The starting design is a 74-residue, three-helix minibinder that sits against a mostly helical surface of its target, an HTH hxlR-type domain-containing protein from Actinomycetes. Its second helix supplies much of the nonpolar packing, while its third adds salt bridges alongside.

Target sequence: MSLTMCTLGIHGAPMRYSEVSRNIPGVSQKMLTQTLRSLERDGMVRRTVTPVSPVRVDYELTDLGRSLYALIAQVRDWAHENADAVDHARATYDKL

Starting design: SLLQEIANGVETAKSLFERALYVAAGVAVTSYDIQGSAGLEELRRAAKLLSRYADESPDIRRVLEGIEEEIRNA

The predicted pose of the binder on its target:
């Protein structure tokens, strides 16, 4: 789930199913389809169908989805900013 | 795959800090996969971060080795 949101958030534009799948190697089609449906149901992802031949289906983050992705990006930033503090705390604890 | 190993790490991490490390790795790898060279510096930063913990965690070492391979092939 979080990897799918990262893929869509970093791309920043609508992505075809095959593009999303390519960026998450090793995920089954069943799992990816279930994840995308769950994200659509929760309002995190917009699914757009273009009636061409063959039919085109695209996925992108909604505004709500982008707001949640921003929290994921903050966790990444927190890890970089605070590793020294965690190392210090662990060193203190391990002396006990 | 590397991203799948990272996703599994988020789900199975033994501490909240280790979970945050896997999130950082996942964002970095995804950034490189999508943006190419524009994401390479974030990938290097993730490798530097994970390298601090690889001796303590075989799972982190595996992810780090995958990231290092991506960097070499860039």
């Amino acid at each position: 789930m979080s990897l799918t949101m990262c893929t869509l958030g970093i791309h920043g534009a609508p992505m075809r199913y095959s593009e999303v799948s390519r960026n998450i190697p090793g995920v089954s089609q069943k799992m990816l389809t279930q994840t995308l449906r769950s994200l659509e149901r929760d309002g995190m992802v917009r699914r757009t169908v273009t009636p061409v031949s063959p039919v085109r289906v695209d996925y992108e983050l909604t505004d709500l989805g982008r707001s949640l992705y921003a929290l994921i990006a903050q966790v990444r930033d927190w890890a970089h900013e605070n590793a020294d503090a965690v190392d210090h705390a662990r060193a203190t604890y391990d002396k006990l | 795959s590397l991203l799948q190993e990272i996703a599994n790490g988020v789900e199975t991490a033994k501490s909240l800090f280790e979970r945050a490390l896997y999130v950082a790795a996942g964002v970095a790898v995804t950034s490189y996969d999508i943006q190419g060279s524009a994401g390479l510096e974030e990938l290097r930063r993730a490798a530097k971060l994970l390298s601090r913990y690889a001796d303590e965690s075989p799972d982190i070492r595996r992810v780090l080795e995958g990231i290092e391979e991506e960097i070499r092939n860039a």

All structures and binding outcomes here are computed, not measured. Each trial makes one substitution in the parent sequence, meaning the best binder so far.

## Trial 1: V27F

Q: Binder V27, on helix 2, rests against target R76. Could you tell me whether V27F improves predicted affinity?

A: Yes, it does, and V27F enters the parent sequence. The ring keeps target R76 and reaches C6, I10, Y69, I72 and A73, probably filling a largely nonpolar pocket that valine leaves open. Binder E42 stops packing against target R76 but keeps their salt bridge.

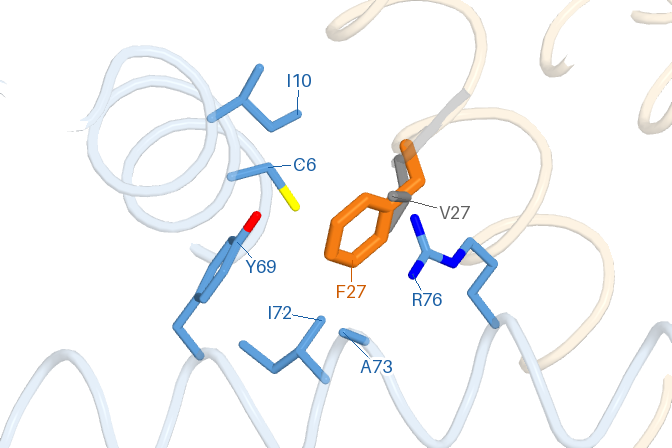
V27F, with the old side chain gray, the new one orange, and target C6, I10, Y69, I72, A73 and R76 blue. Here and below, any dashes link polar atoms that lie close in one sampled model; the text counts only contacts that most of the models share.

## Trial 2: F27P

Q: Binder F27 now lies among target C6, I10, Y69, I72, A73 and R76. Which way do you predict F27P shifts affinity?

A: Downward; predicted affinity drops sharply, and no reliable binding arrangement emerges. Proline removes the ring and probably distorts helix 2 as well.

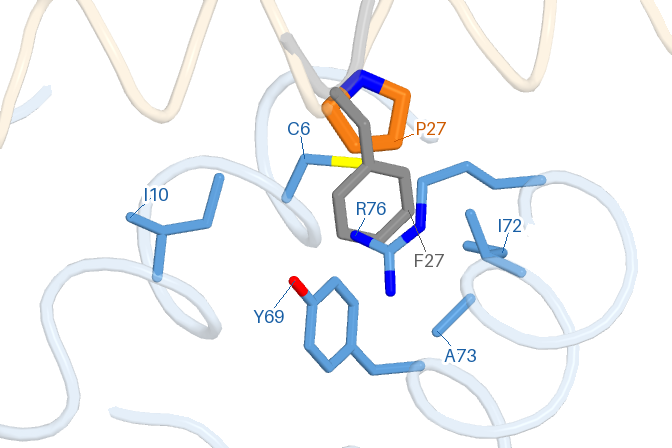
F27P beside target C6, I10, Y69 and R76.

## Trial 3: F27Q

Q: Hypothetically, would F27Q, which puts an amide in place of the ring in that same pocket, make binding worse or better?

A: Far worse, by prediction, and the binder cannot be placed with confidence. Glutamine suits helices, so the likely problem is the loss of a broad nonpolar surface.

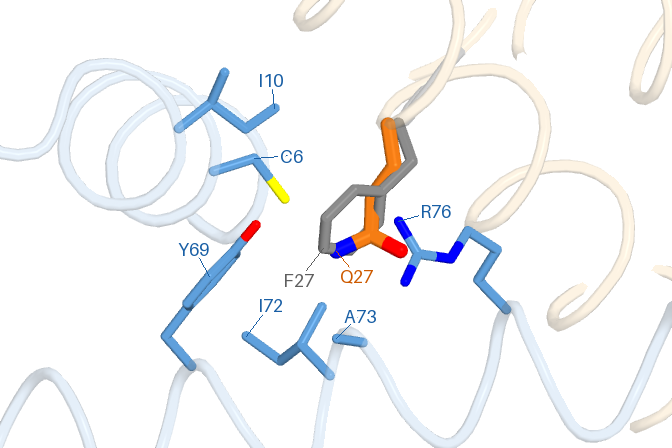
F27Q beside target Y69, I72, A73 and R76.

## Trial 4: L49Q

Q: Binder L49, on helix 3, leans on target A79 and H80. Would you tag L49Q as better, worse or a tie?

A: Worse in predicted binding. Glutamine hydrogen-bonds to target H80 and the A79 backbone, and binder S15 gains a hydrogen bond to target R90. These may not repay the cost of immobilizing a long polar side chain and stripping away its water.

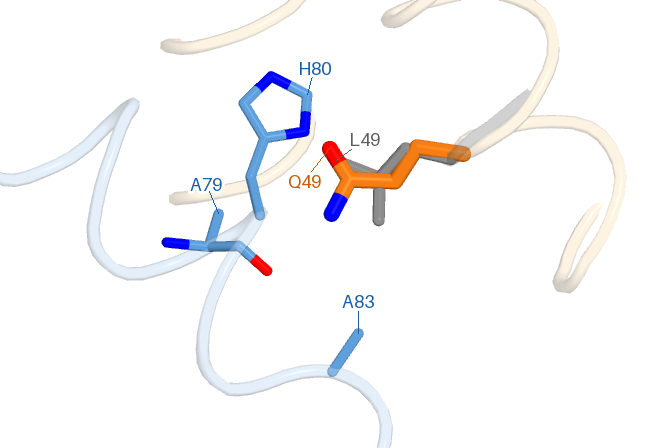
L49Q with target A79, H80 and A83.

## Trial 5: F27Y

Q: Binder F27 spans the pocket from target C6 to R76. True or false: F27Y would outperform the parent sequence?

A: False, it is predicted to underperform. Tyrosine hydrogen-bonds to target Y69 but loses C6 and I72, suggesting that accommodating the hydroxyl shifts the ring out of its snug position.

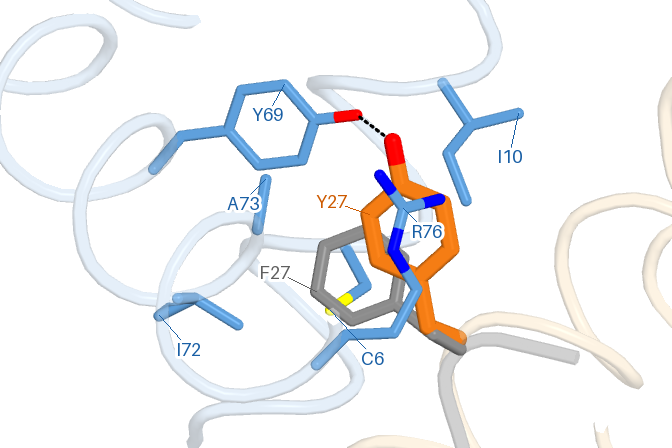
F27Y among target C6, I10, Y69 and I72.

## Trial 6: E42D

Q: Binder E42, on helix 3, forms a salt bridge with target R76. In which direction does E42D push binding?

A: Steeply downward in the prediction, which yields no trustworthy pose. Aspartate keeps the charge but is one carbon shorter, so reaching the arginine probably matters.

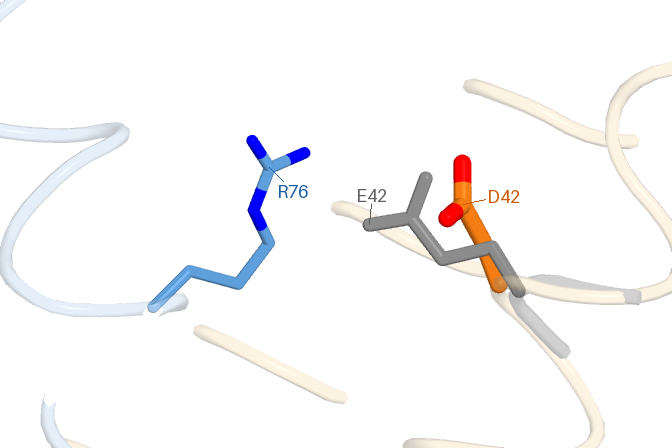
E42D, overlaid on the parent's pose, with target R76.

## Trial 7: S31D

Q: Binder S31, on helix 2, only grazes target I10. Can you say whether S31D improves affinity?

A: No, predicted affinity drops. Aspartate makes similarly faint contact, and binder Q35 loses its packing against target I10. A charge may be unwelcome beside this nonpolar residue.

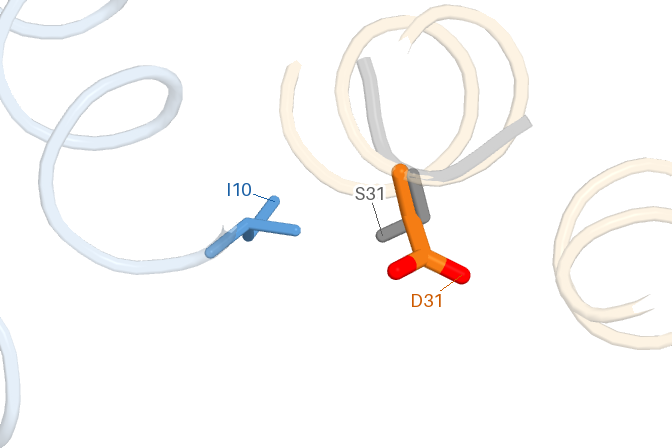
S31D next to target I10.

## Trial 8: I34T

Q: Binder I34, on helix 2, nestles against target T7, I10, H11 and N23. What shift in affinity do you predict for I34T?

A: Downward; computed affinity falls. Threonine retains only target I10, probably because it is too small and polar to cover the patch.

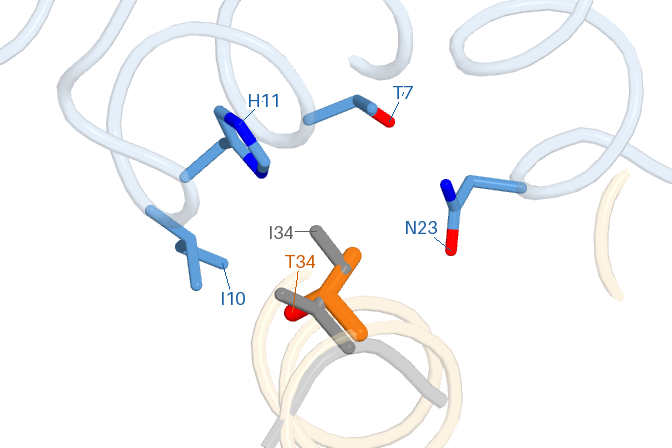
I34T with target T7, I10, H11 and N23.

## Trial 9: Y53L

Q: Binder Y53, on helix 3, lies against target D87 and hydrogen-bonds to it. Would Y53L make for a worse binder or a better one?

A: Worse, as modelled. Leucine loses target D87 and merely brushes R90. Elsewhere, binder Q4, I34 and Q35 lose contact with target G26, N23 and I10, respectively. The missing ring and hydroxyl plausibly loosen the wider fit.

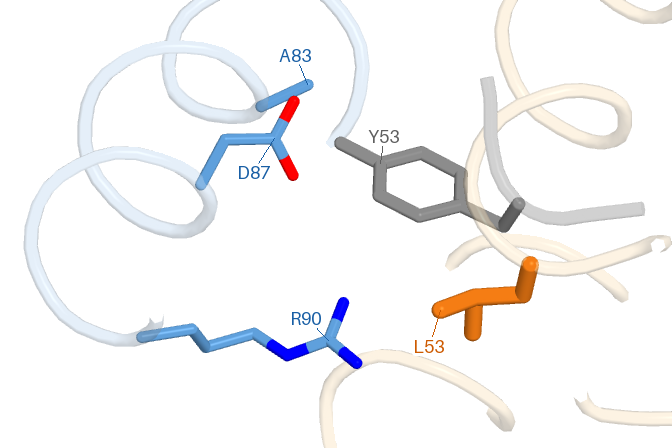
Y53L near target A83, D87 and R90.

## Trial 10: L49T

Q: Binder L49 still contacts target A79 and H80. Which tag fits L49T: better, worse or tie?

A: A predicted tie, so leucine stays. Threonine gives up target A79 but touches and hydrogen-bonds to H80. New contacts from binder S15, A24 and R45 to target R90, H80 and D77, respectively, bring no net gain. A compact polar residue seems tolerable here.

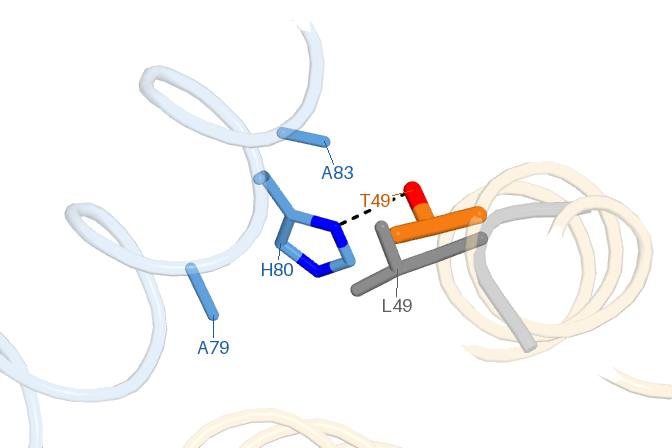
L49T with target A79, H80 and A83.

## Trial 11: E56D

Q: Binder E56, on helix 3, just skims target R90. True or false: E56D would bind better than the parent sequence?

A: False, the two are predicted to tie, and E56 stays. Aspartate has no lasting target contact, and binder I34 loses target N23. Position 56 probably lies too far out to contribute much.

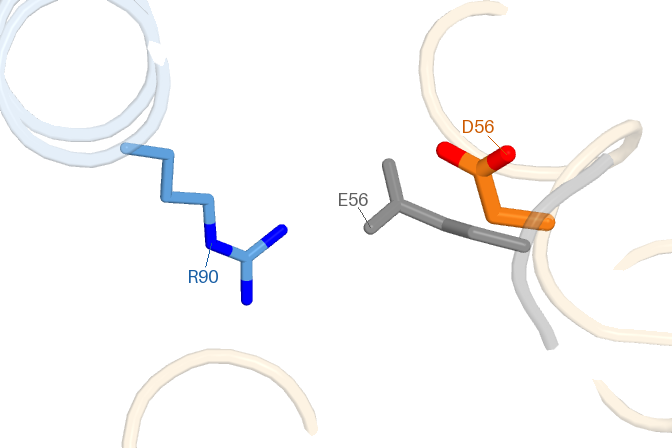
E56D near target R90.

## Trial 12: D33R

Q: Binder D33, on helix 2, makes glancing contact with target N23. Which way does D33R push binding?

A: Upward, by prediction, and D33R joins the parent sequence. Arginine only brushes target N23 and P25, so the contacts do not explain the gain. A more favorable charge balance or a steadier helix is possible.

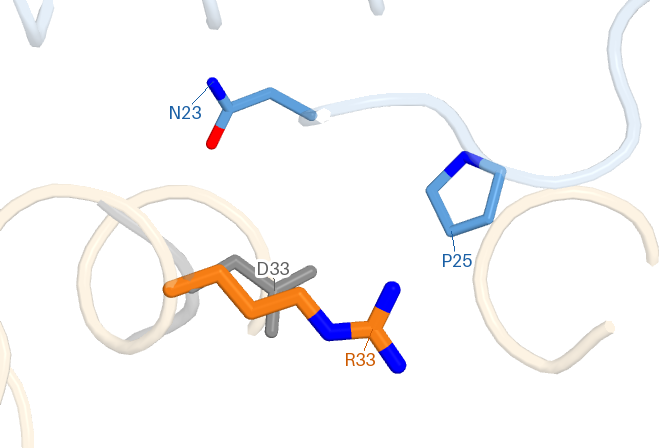
D33R beside target N23 and P25.

## Trial 13: T30E

Q: Binder T30, on helix 2, tucks against target C6, T7 and I10. Would you tell me whether T30E improves affinity?

A: No, predicted affinity falls a long way. Glutamate hydrogen-bonds to target T7 but loses the packing. This close-fitting, largely nonpolar spot probably cannot house a longer, charged side chain.

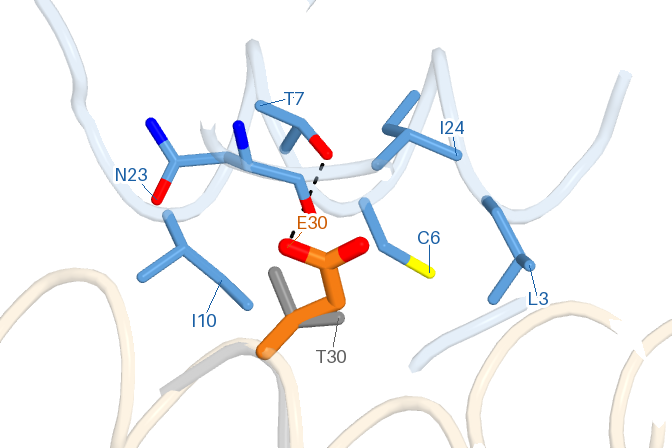
T30E among target L3, C6, T7 and I10.

## Trial 14: L49V

Q: L49V shortens the binder side chain that meets target A79 and H80. In which direction do you expect affinity to move?

A: Neither; predicted affinity is about the same, and leucine stays. Valine keeps target H80, while binder S15 gains a hydrogen bond to target R90. As with threonine, packing against target A79 appears dispensable.

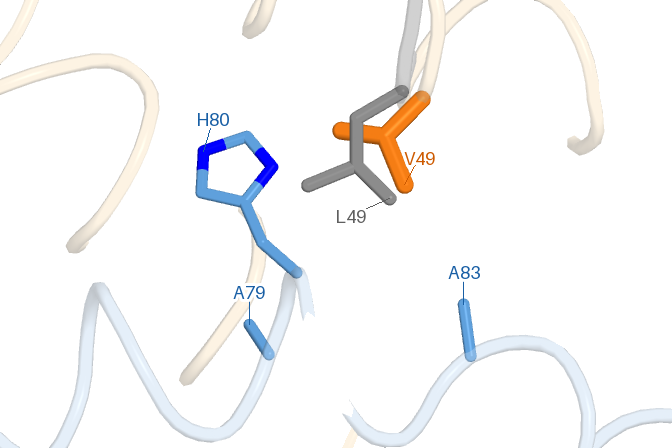
L49V with target A79, H80 and A83.

## Trial 15: R45A

Q: Binder R45, on helix 3, lies along target H80. Hypothetically, would R45A make binding worse or better?

A: Neither, in the prediction, so R45 is retained. Alanine hardly reaches target H80, and binder Q4 loses target G26, suggesting that neither contact carries much weight.

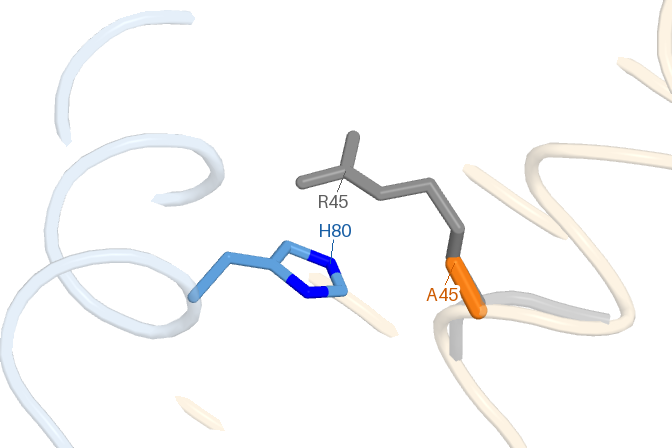
R45A next to target H80.

## Trial 16: G26L

Q: Binder G26, on helix 2, scarcely meets target L3. How would you tag G26L: better, worse or tie?

A: Better in predicted binding, and G26L enters the parent sequence. Leucine settles against target S2, L3 and C6. Binder F17 and V23 gain contact with target R90 and R76, respectively, although binder F27 loses target I10. Leucine likely fills a gap and may also stabilize the helix.

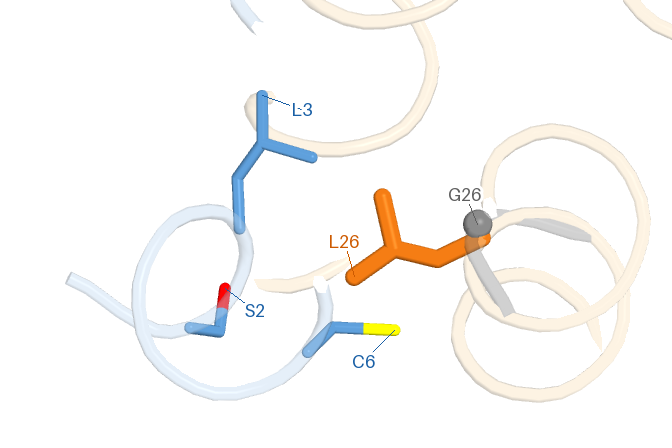
G26L against target S2, L3 and C6.

## Trial 17: I34E

Q: Binder I34 now touches target T7, I10 and N23. True or false: I34E would outperform the parent sequence?

A: False, it is expected to bind less well. Glutamate keeps target I10 and hydrogen-bonds to H11 but loses T7 and N23, while binder Q35 slips off target I10. Together with I34T, this suggests a need for nonpolar bulk.

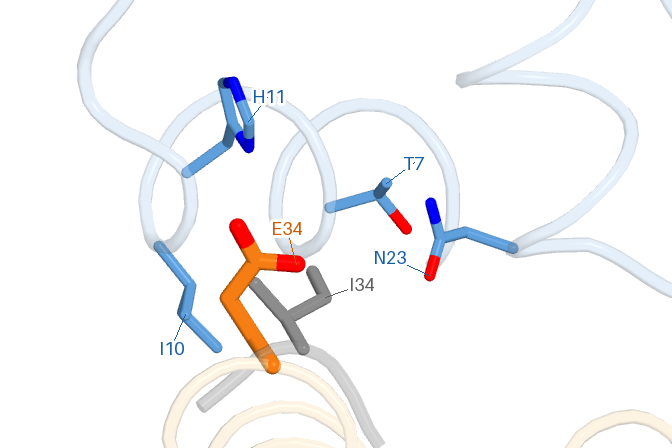
I34E with target T7, I10, H11 and N23.

## What the target wants

The best design carries V27F, D33R and G26L, and is predicted to bind far better than the start, with a confidently modelled interface.

Final design: SLLQEIANGVETAKSLFERALYVAALFAVTSYRIQGSAGLEELRRAAKLLSRYADESPDIRRVLEGIEEEIRNA

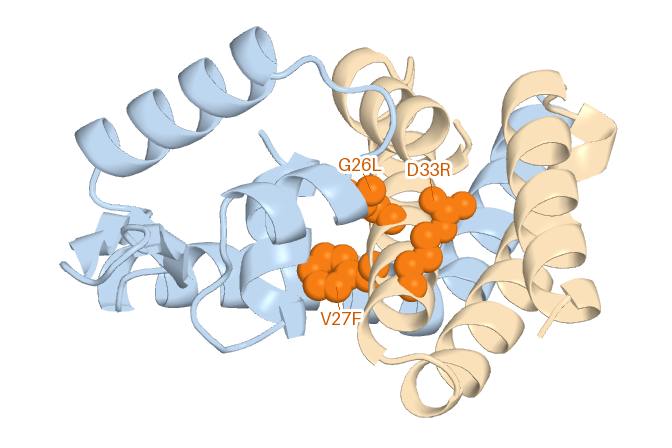
The final complex, with the target pale blue, the binder pale orange and side chains that differ from the start as orange spheres.

The predictions favor a closely packed face on binder helix 2: leucine at 26 against the target's N-terminal residues, phenylalanine at 27 in the pocket around target C6, Y69 and I72, and compact threonine at 30 and isoleucine at 34 over target T7 and I10. They also prefer arginine to aspartate at 33, for reasons the contacts leave open.

On binder helix 3, they favor polar side chains that reach their partners: E42 to target R76 and Y53 to target D87. Binder positions 45 and 56 tolerate the shorter residues tried, and 49 accepts leucine, valine or threonine but fares worse with glutamine.

The predictions weigh most heavily against proline or glutamine at binder position 27, glutamate at 30 and aspartate at 42. They also disfavor tyrosine at 27, aspartate at 31, threonine or glutamate at 34, and leucine at 53. Across these trials, trading nonpolar packing for a new hydrogen bond never improves predicted binding.